# Fitting a nanobody to a bacterial nucleotidyltransferase

The site on this target, a nucleotidyltransferase from Acidobacteriota, poses a problem of mixed chemistry. Nonpolar side chains from a helix and nearby strands lie among charged residues and exposed backbone groups. A binder has to cover the greasy parts without burying polar atoms that lack a partner. All structures and effects described here are predictions from a structural model, plausible but untested by experiment.

Target sequence: MGQRVDEIADICRRHQVRELSLFGSAVRGDMRPDSDIDFLVDSLPGARPGLLGVSAMMREFTALLGRRVDLAVKPALKPRIRPGVLAEARLIYAA

Starting nanobody: QVQLQESGGGLVQPGGSLRLSCAASGLTISNYAMGWFRQAPGKEREFVAMIIDAIGVTDYADSVKGRFTISRDNGKNTVYLQMDSLKPEDTAVYYCAAGEYRVEIVRRTDAYFSWGQGTQVTVSS

Co-folded model of the target and the binder:
Amino acid sequence: MGQRVDEIADICRRHQVRELSLFGSAVRGDMRPDSDIDFLVDSLPGARPGLLGVSAMMREFTALLGRRVDLAVKPALKPRIRPGVLAEARLIYAA
Amino acid sequence: QVQLQESGGGLVQPGGSLRLSCAASGLTISNYAMGWFRQAPGKEREFVAMIIDAIGVTDYADSVKGRFTISRDNGKNTVYLQMDSLKPEDTAVYYCAAGEYRVEIVRRTDAYFSWGQGTQVTVSS
């Protein structure tokens, strides 16, 4: 049963994730039962997820957690939202 | 300042049940990994269970899996440990802890920055 936490780390390793963080409603404490989980991903040096890689990670996390996961790529954050997202992000995994 | 207060410990016969509570103040439990650890005399504090409510995951030590259940009530800012089918080897002081979400370290005591005072559980025939 400790499989879920190990599987989160395994997904991150397979997709060359340097850091995975939680942000959004889950961190602010205003999640509803139907709310998406918002993850922020930053890749290892030289690794970049393409559209297929992002989609695969989102599918794998969604299947694991049983709730839809939205995935933001840290270098691709729009400038207007970047400071707010980074300020609230809570680290879940680090390589 | 963060405070965690455990309650619900006691003396119980083998096969019995207890429910531990951990009331938190100074933090919102849904923002942290919340864990239960235990320490028997002469041993190191060992992982029992944890919950990261924000992403809906729980984890258990193999020795308690299927017998213990961690849960929470966010409205009361309280974490619970339901302990069923208790055995003499479960005898220990049980501690509630709050720590970082980091999934690779949630079983380790050094992942947790706040601890309760502990509640004694004694399983004796």
């Amino acid at each position: 049963m400790g499989q879920r936490v190990d599987e989160i780390a395994d997904i991150c390793r397979r997709h060359q994730v340097r850091e995975l963080s939680l942000f959004g409603s889950a961190v602010r404490g205003d999640m509803r039962p139907d709310s998406d989980i918002d993850f922020l991903v930053d890749s290892l040096p030289g690794a970049r997820p393409g559209l297929l890689g992002v989609s695969a990670m989102m599918r794998e996390f969604t299947a694991l957690l049983g709730r839809r996961v939205d995935l933001a790529v840290k270098p691709a954050l729009k400038p207007r939202i970047r400071p707010g997202v980074l300020a609230e992000a809570r680290l879940i995994y680090a390589a | 300042q963060v405070q965690l207060q455990e309650s619900g410990g006691g003396l119980v016969q083998p096969g019995g049940s207890l429910r531990l509570s951990c009331a938190a103040s100074g933090l919102t439990i849904s923002n942290y990994a919340m864990g239960w650890f235990r320490q028997a005399p002469g041993k190191e504090r060992e992982f029992v269970a944890m919950i990261i409510d924000a992403i809906g995951v729980t984890d258990y030590a193999d020795s308690v899996k299927g017998r213990f259940t961690i849960s929470r009530d966010n409205g009361k800012n309280t974490v619970y440990l339901q302990m069923d089918s208790l055995k003499p080897e479960d005898t220990a002081v049980y501690y509630c802890a709050a720590g970082e979400y980091r999934v690779e370290i949630v079983r380790r005591t050094d992942a947790y920055f706040s601890w309760g005072q502990g509640t004694q559980v004694t399983v004796s025939s």

Numbering runs sequentially along each chain and follows no antibody scheme.

In the starting model, the binder's CDR2 places I55 against the target's strand residues L22, I37 and F39, while binder V57 and D59 meet target V5 on the helix. CDR3 runs along the target strand from R90 to A94, where binder V103 pairs its backbone with target I92. From CDR1, N31 makes a backbone hydrogen bond to target R90.

Each trial is compared with the baseline, meaning the best design up to that point.

## 1. A54→G/R107→N

Replacing A54 in CDR2 with glycine and R107 in CDR3 with asparagine sharply decreases predicted affinity. In the baseline, A54 only grazes the target's L22, A26 and M31, and R107 has no steady partner. The variant cannot be placed on the target with confidence.

Such sparse contacts do not explain the drop. Glycine may loosen the loop, or the lost positive charge may matter, but the two effects cannot be separated. Neither replacement is kept.

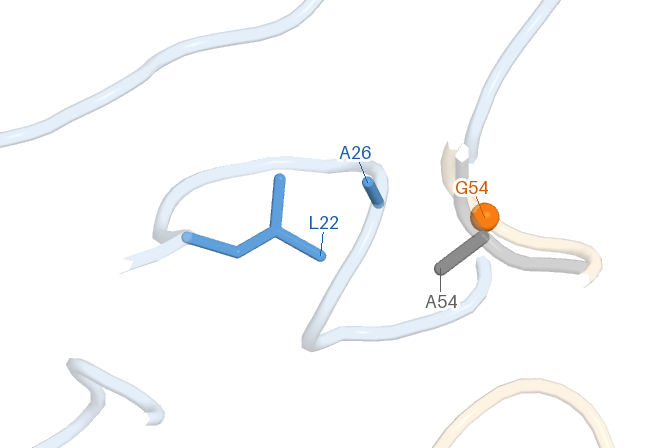
A54→G near target L22 and A26, with the old side chain in gray, the new one in orange and target residues in blue. Each close-up shows one of several predicted models, with close polar atoms joined by dashes; only those that persist from model to model count as bonds in the text.

## 2. V57→W/Y101→M

Tryptophan at 57 in CDR2, together with methionine at 101 in CDR3, is expected to hurt binding. The compact V57 rests on the target's V5, whereas the large indole reaches I8 and L65 instead. Y101 lies against target L22, R90 and I92, but methionine merely brushes the stretch from R90 to I92.

Binder V103 also loses contact with target V5. The new packing may not repay what is given up on the helix and strand, and the baseline stays.

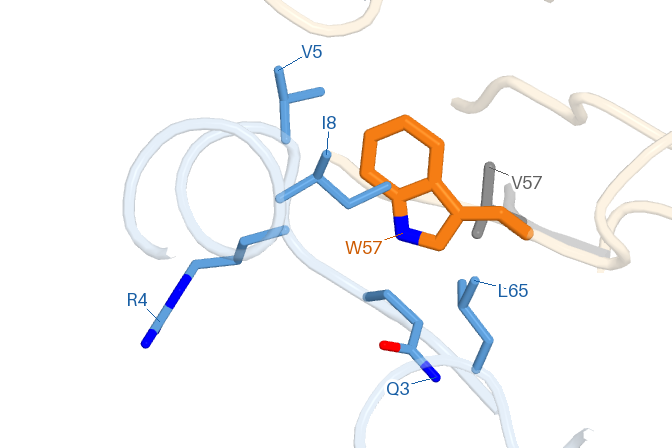
V57→W among target V5, I8 and L65.

## 3. R102→P

Proline in place of CDR3 residue R102 is predicted to weaken binding. Arginine packs against the target's L91 and I92, which proline hardly reaches. Binder E104 gains contact with target A9 and a salt bridge to R13, but gives up its hydrogen bond to the backbone of A94.

Proline restricts the backbone and has no amide hydrogen, so it probably suits a segment running alongside a strand poorly. R102 stays.

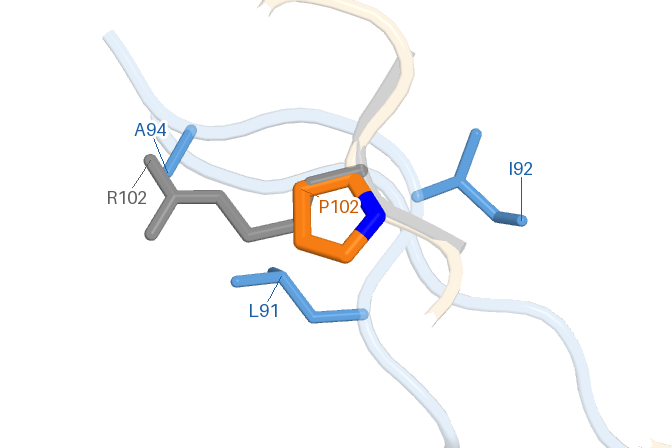
R102→P beside target L91, I92 and A94.

## 4. Y101→N

Predicted affinity decreases when Y101 in CDR3 becomes asparagine. The tyrosine spans the target's L22, R90 and I92, while asparagine retains only I92. A small polar amide is probably a poor cover for these nonpolar side chains and the hydrocarbon stem of the arginine. The replacement is dropped.

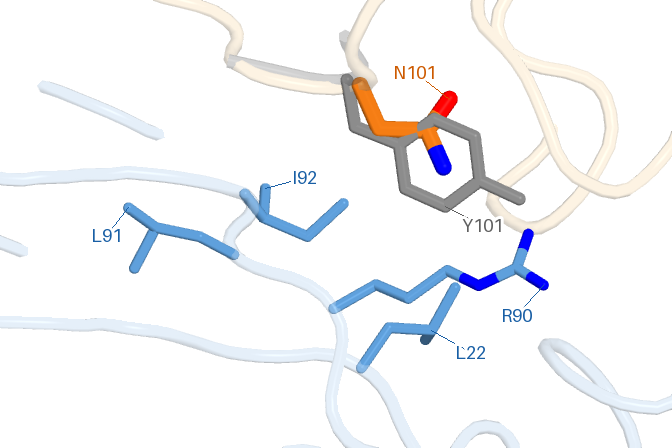
Y101→N with target L22, R90, L91 and I92.

## 5. N31→F/D59→Y

Two aromatic replacements, at 31 in CDR1 and 59 in CDR2, are together expected to hurt binding. F31 keeps the backbone hydrogen bond to the target's R90 and adds packing against R28 and G29. Y59 contacts target Q3 and V5, where aspartate met G2 and V5. Binder Y60 and K65 also engage target Q3, and binder R107 forms a salt bridge with target D6.

These gains leave the outcome unexplained, a reminder that a busier interface need not be a better one. The starting design remains the baseline.

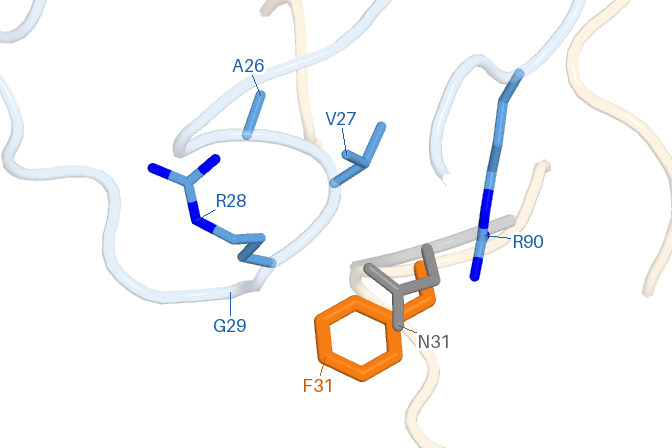
N31→F near target R28, G29 and R90.

## 6. Y101→L/V103→I

With leucine at 101 and isoleucine at 103, both in CDR3, predicted affinity increases. L101 keeps the tyrosine's contacts with target R90 and I92, though it no longer reaches L22. I103 preserves the backbone pairing with target I92. Its side chain packs against V5, I8, A9 and Y93, where valine met V5, I8 and I92. Meanwhile, binder E104 stops packing on target Y93.

Isoleucine's extra carbon plausibly fills the space between helix and strand better while keeping a strand-friendly β-branch. The gain belongs to the pair, however, and both replacements enter the baseline.

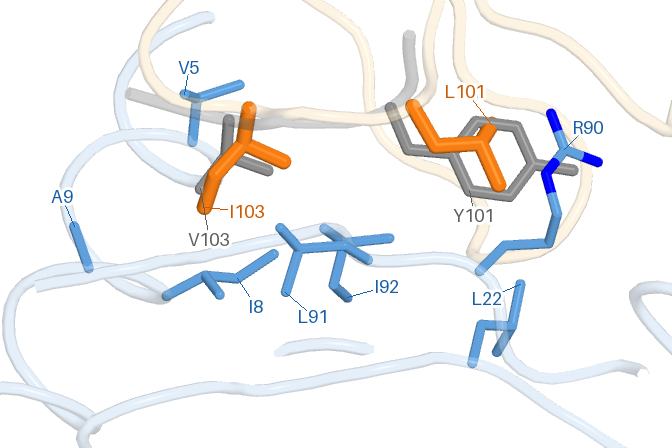
V103→I and Y101→L against target V5, I8, A9, R90 and I92.

## 7. D53→N

Changing D53 in CDR2 to asparagine is predicted to weaken binding. The aspartate only just reaches the target's R67, and asparagine has no steady contact. Binder A54 settles against target A26, but binder I55 loses target F39, and G56 loses its backbone hydrogen bond to target R4.

The carboxylate may help position the loop, through internal hydrogen bonds or attraction to the arginine. D53 is retained.

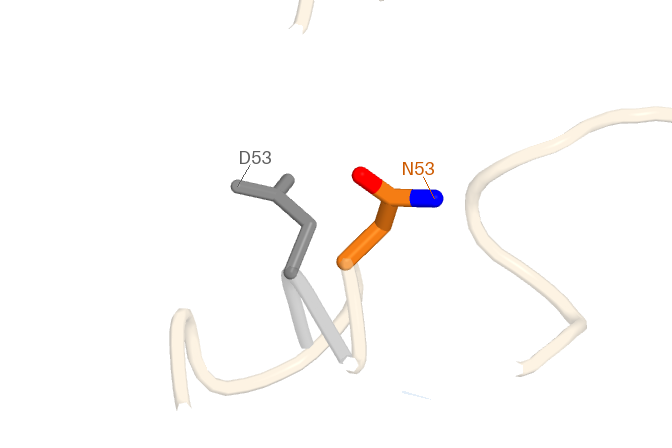
D53→N, with no target residue close enough to be drawn.

## 8. I55→M/D59→P

This pair of CDR2 replacements causes a large decrease in predicted affinity. M55 keeps the target's L22 and F39, loses I37 and adds I8 and I92. P59 packs against target G2 and V5, while aspartate in the current baseline only skims V5. Binder A54 gains contact with target A26, and binder R107 pairs with target D6.

The contacts give no clear reason for the loss. Methionine's flexibility could carry a cost, as could proline's constraint on the backbone. Both are discarded.

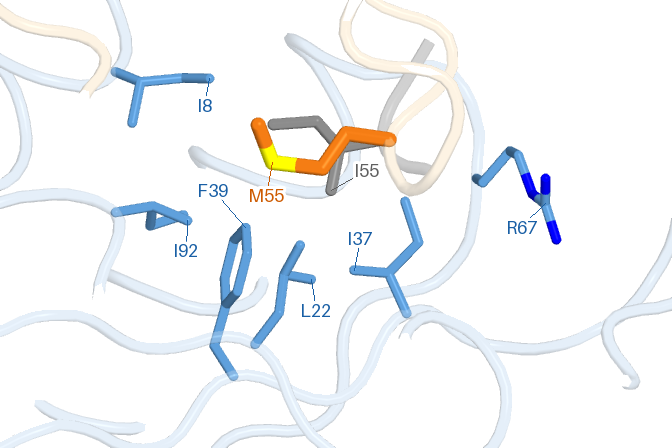
I55→M among target I8, L22, I37, F39 and I92.

## 9. D59→L

Leucine at CDR2 position 59 is expected to help binding. In place of aspartate's faint contact with the target's V5, it packs against Q3, just before the helix. A salt bridge also appears between binder R107 and target D6.

Removing a negative charge near the acidic D6 may contribute, along with leucine's fit against the glutamine. The salt bridge alone is unlikely to be the whole explanation, since it also forms in trials 5 and 8. L59 joins the baseline.

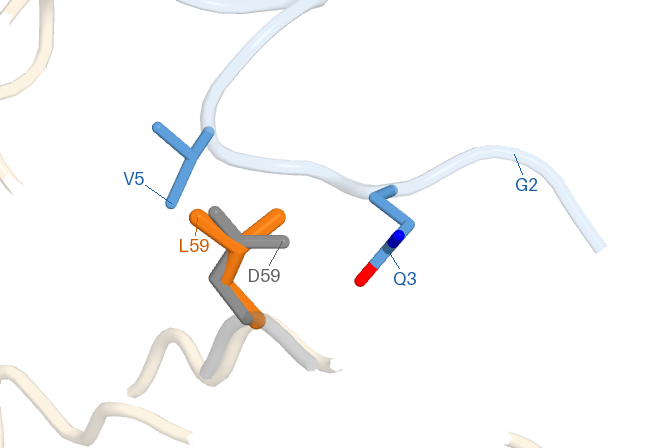
D59→L near target G2, Q3 and V5.

## 10. L59→D/E104→N

Restoring aspartate at 59 in CDR2 while placing asparagine at 104 in CDR3 is predicted to weaken binding greatly. D59 trades leucine's packing on target Q3 for contact with G2, including a hydrogen bond to its backbone. The shorter N104 loses glutamate's hydrogen bond to the backbone of target A94.

Binder A54 gains a backbone hydrogen bond to target R67, but V57 leaves target V5. The baseline's salt bridges, from binder E100 to target R90 and from binder R107 to target D6, also disappear. Losses in both loops probably add up, and the baseline is unchanged.

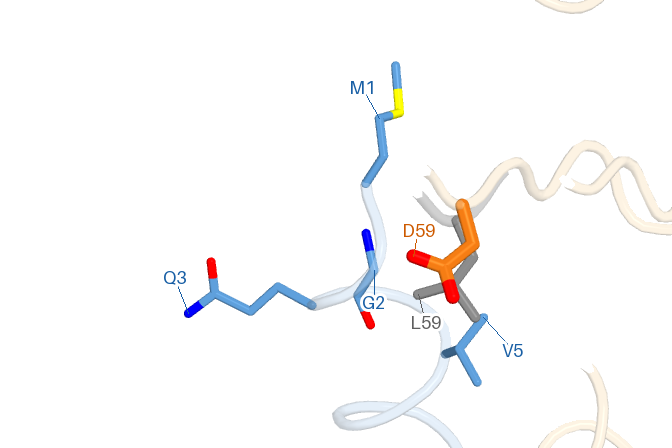
L59→D near target M1, G2, Q3 and V5.

## 11. T58→V/L59→F

Predicted affinity falls steeply with these neighboring CDR2 replacements. T58 lightly touches the target's Q3 and V5, while valine only grazes M1. F59 packs on target V5 instead of Q3.

In CDR3, I103 loses target V5 and E100 loses its salt bridge to target R90. The ring may compete with I103 for the helix surface, although the removal of threonine's hydroxyl could also matter. Neither replacement is carried forward.

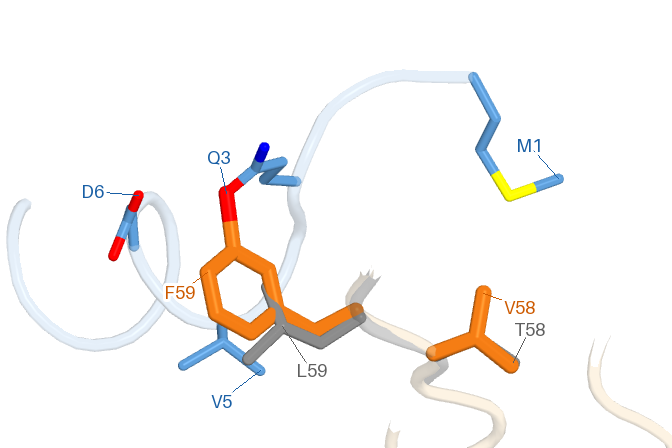
L59→F and T58→V beside target M1, Q3, V5 and D6.

## 12. E100→D/I103→M

Aspartate at 100 and methionine at 103, both in CDR3, are expected to hurt binding badly. D100 keeps the negative charge but loses the salt bridge to target R90, making only slight contact with L91. M103 retains the backbone pairing and packs on target V5, I8 and I92, but gives up A9 and Y93. Binder R107 also parts from target D6.

Reach and shape appear to matter even when charge or hydrophobicity is conserved, though the share of each replacement is unknown. E100 and I103 stay.

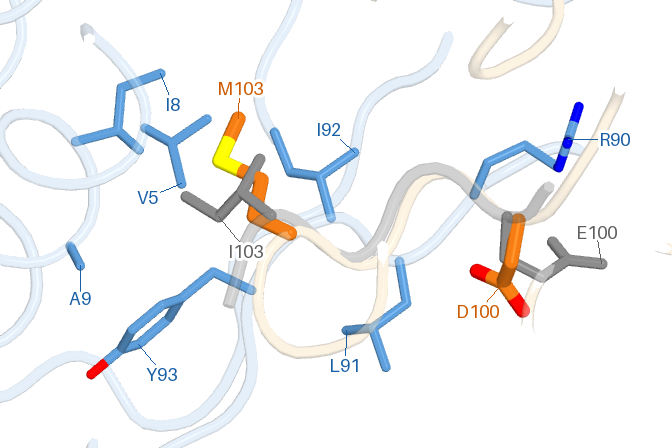
I103→M and E100→D with target V5, I8, A9, R90, I92 and Y93.

## 13. Y32→H/L101→K

Histidine at 32 in CDR1, combined with lysine at 101 in CDR3, produces a large drop in predicted affinity. In the baseline, Y32 is at the fringe of target R90, and L101 packs against R90 and I92. The variant yields no reliable binding arrangement, so its contacts cannot be read.

Lysine would bring a positive charge next to an arginine and a nonpolar side chain. That is a plausible penalty, but histidine may contribute too. The pair is set aside.

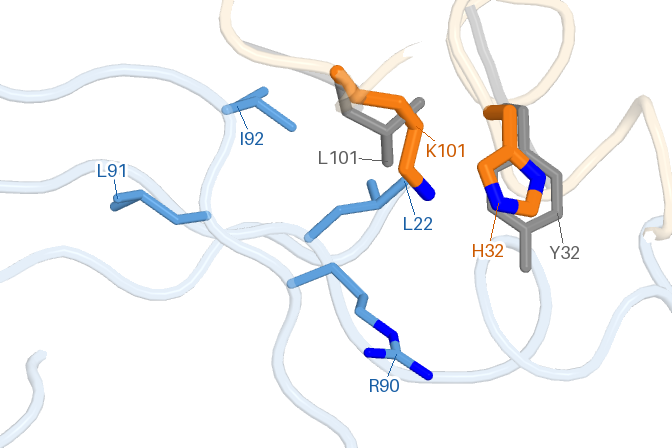
L101→K and Y32→H near target L22, R90, L91 and I92.

## 14. I55→L

Swapping I55 in CDR2 for leucine leaves predicted affinity essentially unchanged. Both isomers pack against the target's L22 and F39, and leucine exchanges I37 for I92. This nonpolar patch seems to accept either branching pattern. With no clear gain, the baseline keeps isoleucine.

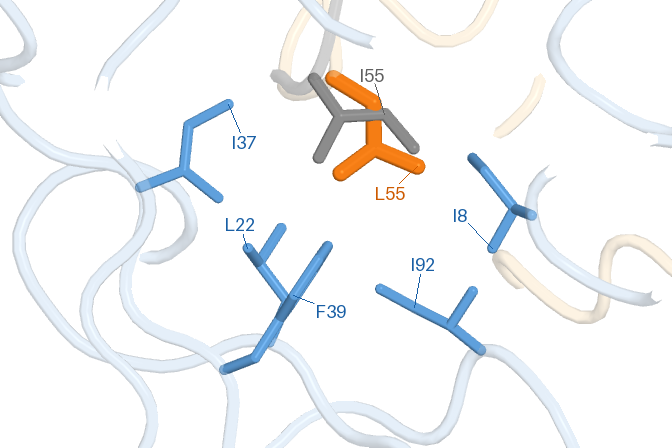
I55→L against target L22, I37, F39 and I92.

## 15. E104→V

Valine at CDR3 position 104 is predicted to weaken binding. It packs against the target's Y93, but its side chain cannot make glutamate's hydrogen bond to the backbone of A94. Together with the loss of that bond in trial 10, this suggests that the position needs an acceptor with enough reach. E104 is kept.

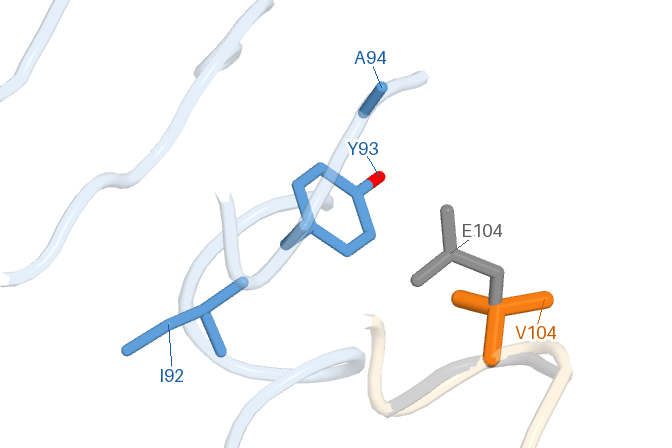
E104→V beside target I92, Y93 and A94.

## 16. L59→D/R108→E

Predicted affinity decreases with aspartate at 59 in CDR2 and glutamate at 108 in CDR3. D59 contacts the target's G2 and V5 instead of Q3, and neither residue at 108 has a steady target partner. Binder Y60 gains contact with target M1, but V57 loses target V5 and E100 loses its salt bridge to target R90.

The result agrees with the preference for leucine over aspartate in trial 9, although the charge reversal at 108 may also play a part. The baseline stands.

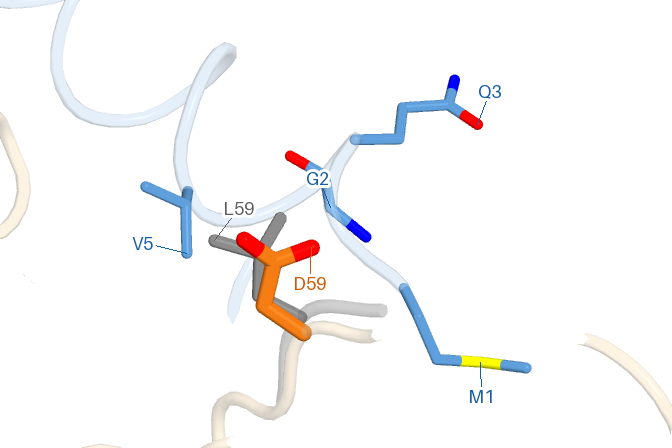
L59→D with target M1, G2, Q3 and V5.

## The resulting design

The best design carries D59→L/Y101→L/V103→I. Its predicted affinity is far higher than that of the starting nanobody, and its interface is modelled with confidence.

Final nanobody: QVQLQESGGGLVQPGGSLRLSCAASGLTISNYAMGWFRQAPGKEREFVAMIIDAIGVTLYADSVKGRFTISRDNGKNTVYLQMDSLKPEDTAVYYCAAGELRIEIVRRTDAYFSWGQGTQVTVSS

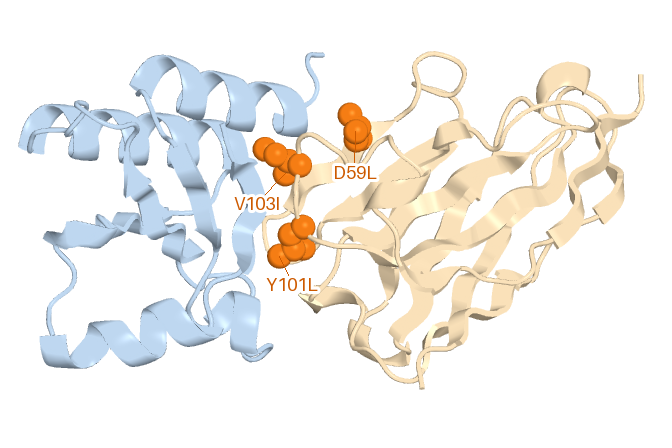
The whole final complex, with the target in pale blue, the binder in pale orange and the side chains that differ from the start as orange spheres.

## What this target wants from a binder

The predictions favor medium-sized aliphatic side chains on the nonpolar surfaces. In CDR2, isoleucine or leucine at 55 covers the target's L22 and F39, V57 rests on target R4 and V5, and L59 meets target Q3. In CDR3, the favored pair is L101, against target R90 and I92, and I103, which fits between helix and strand while pairing with the backbone of target I92.

Around this core, the models favor polar groups that reach their partners. Binder E100 pairs with target R90, binder R107 with target D6, and binder E104 with the backbone of target A94. Binder R102 packs along target L91, while binder N31 and Y60 make backbone hydrogen bonds to target R90 and Q3, respectively. D53 is worth keeping despite its slight direct contact.

On the binder, the predictions argue against proline at 102, asparagine at 53 or 101, valine at 104 and aspartate at 59. Aromatics at 31, 57 or 59, methionine at 55, 101 or 103, and lysine at 101 also warrant caution, though each is tried only alongside another replacement.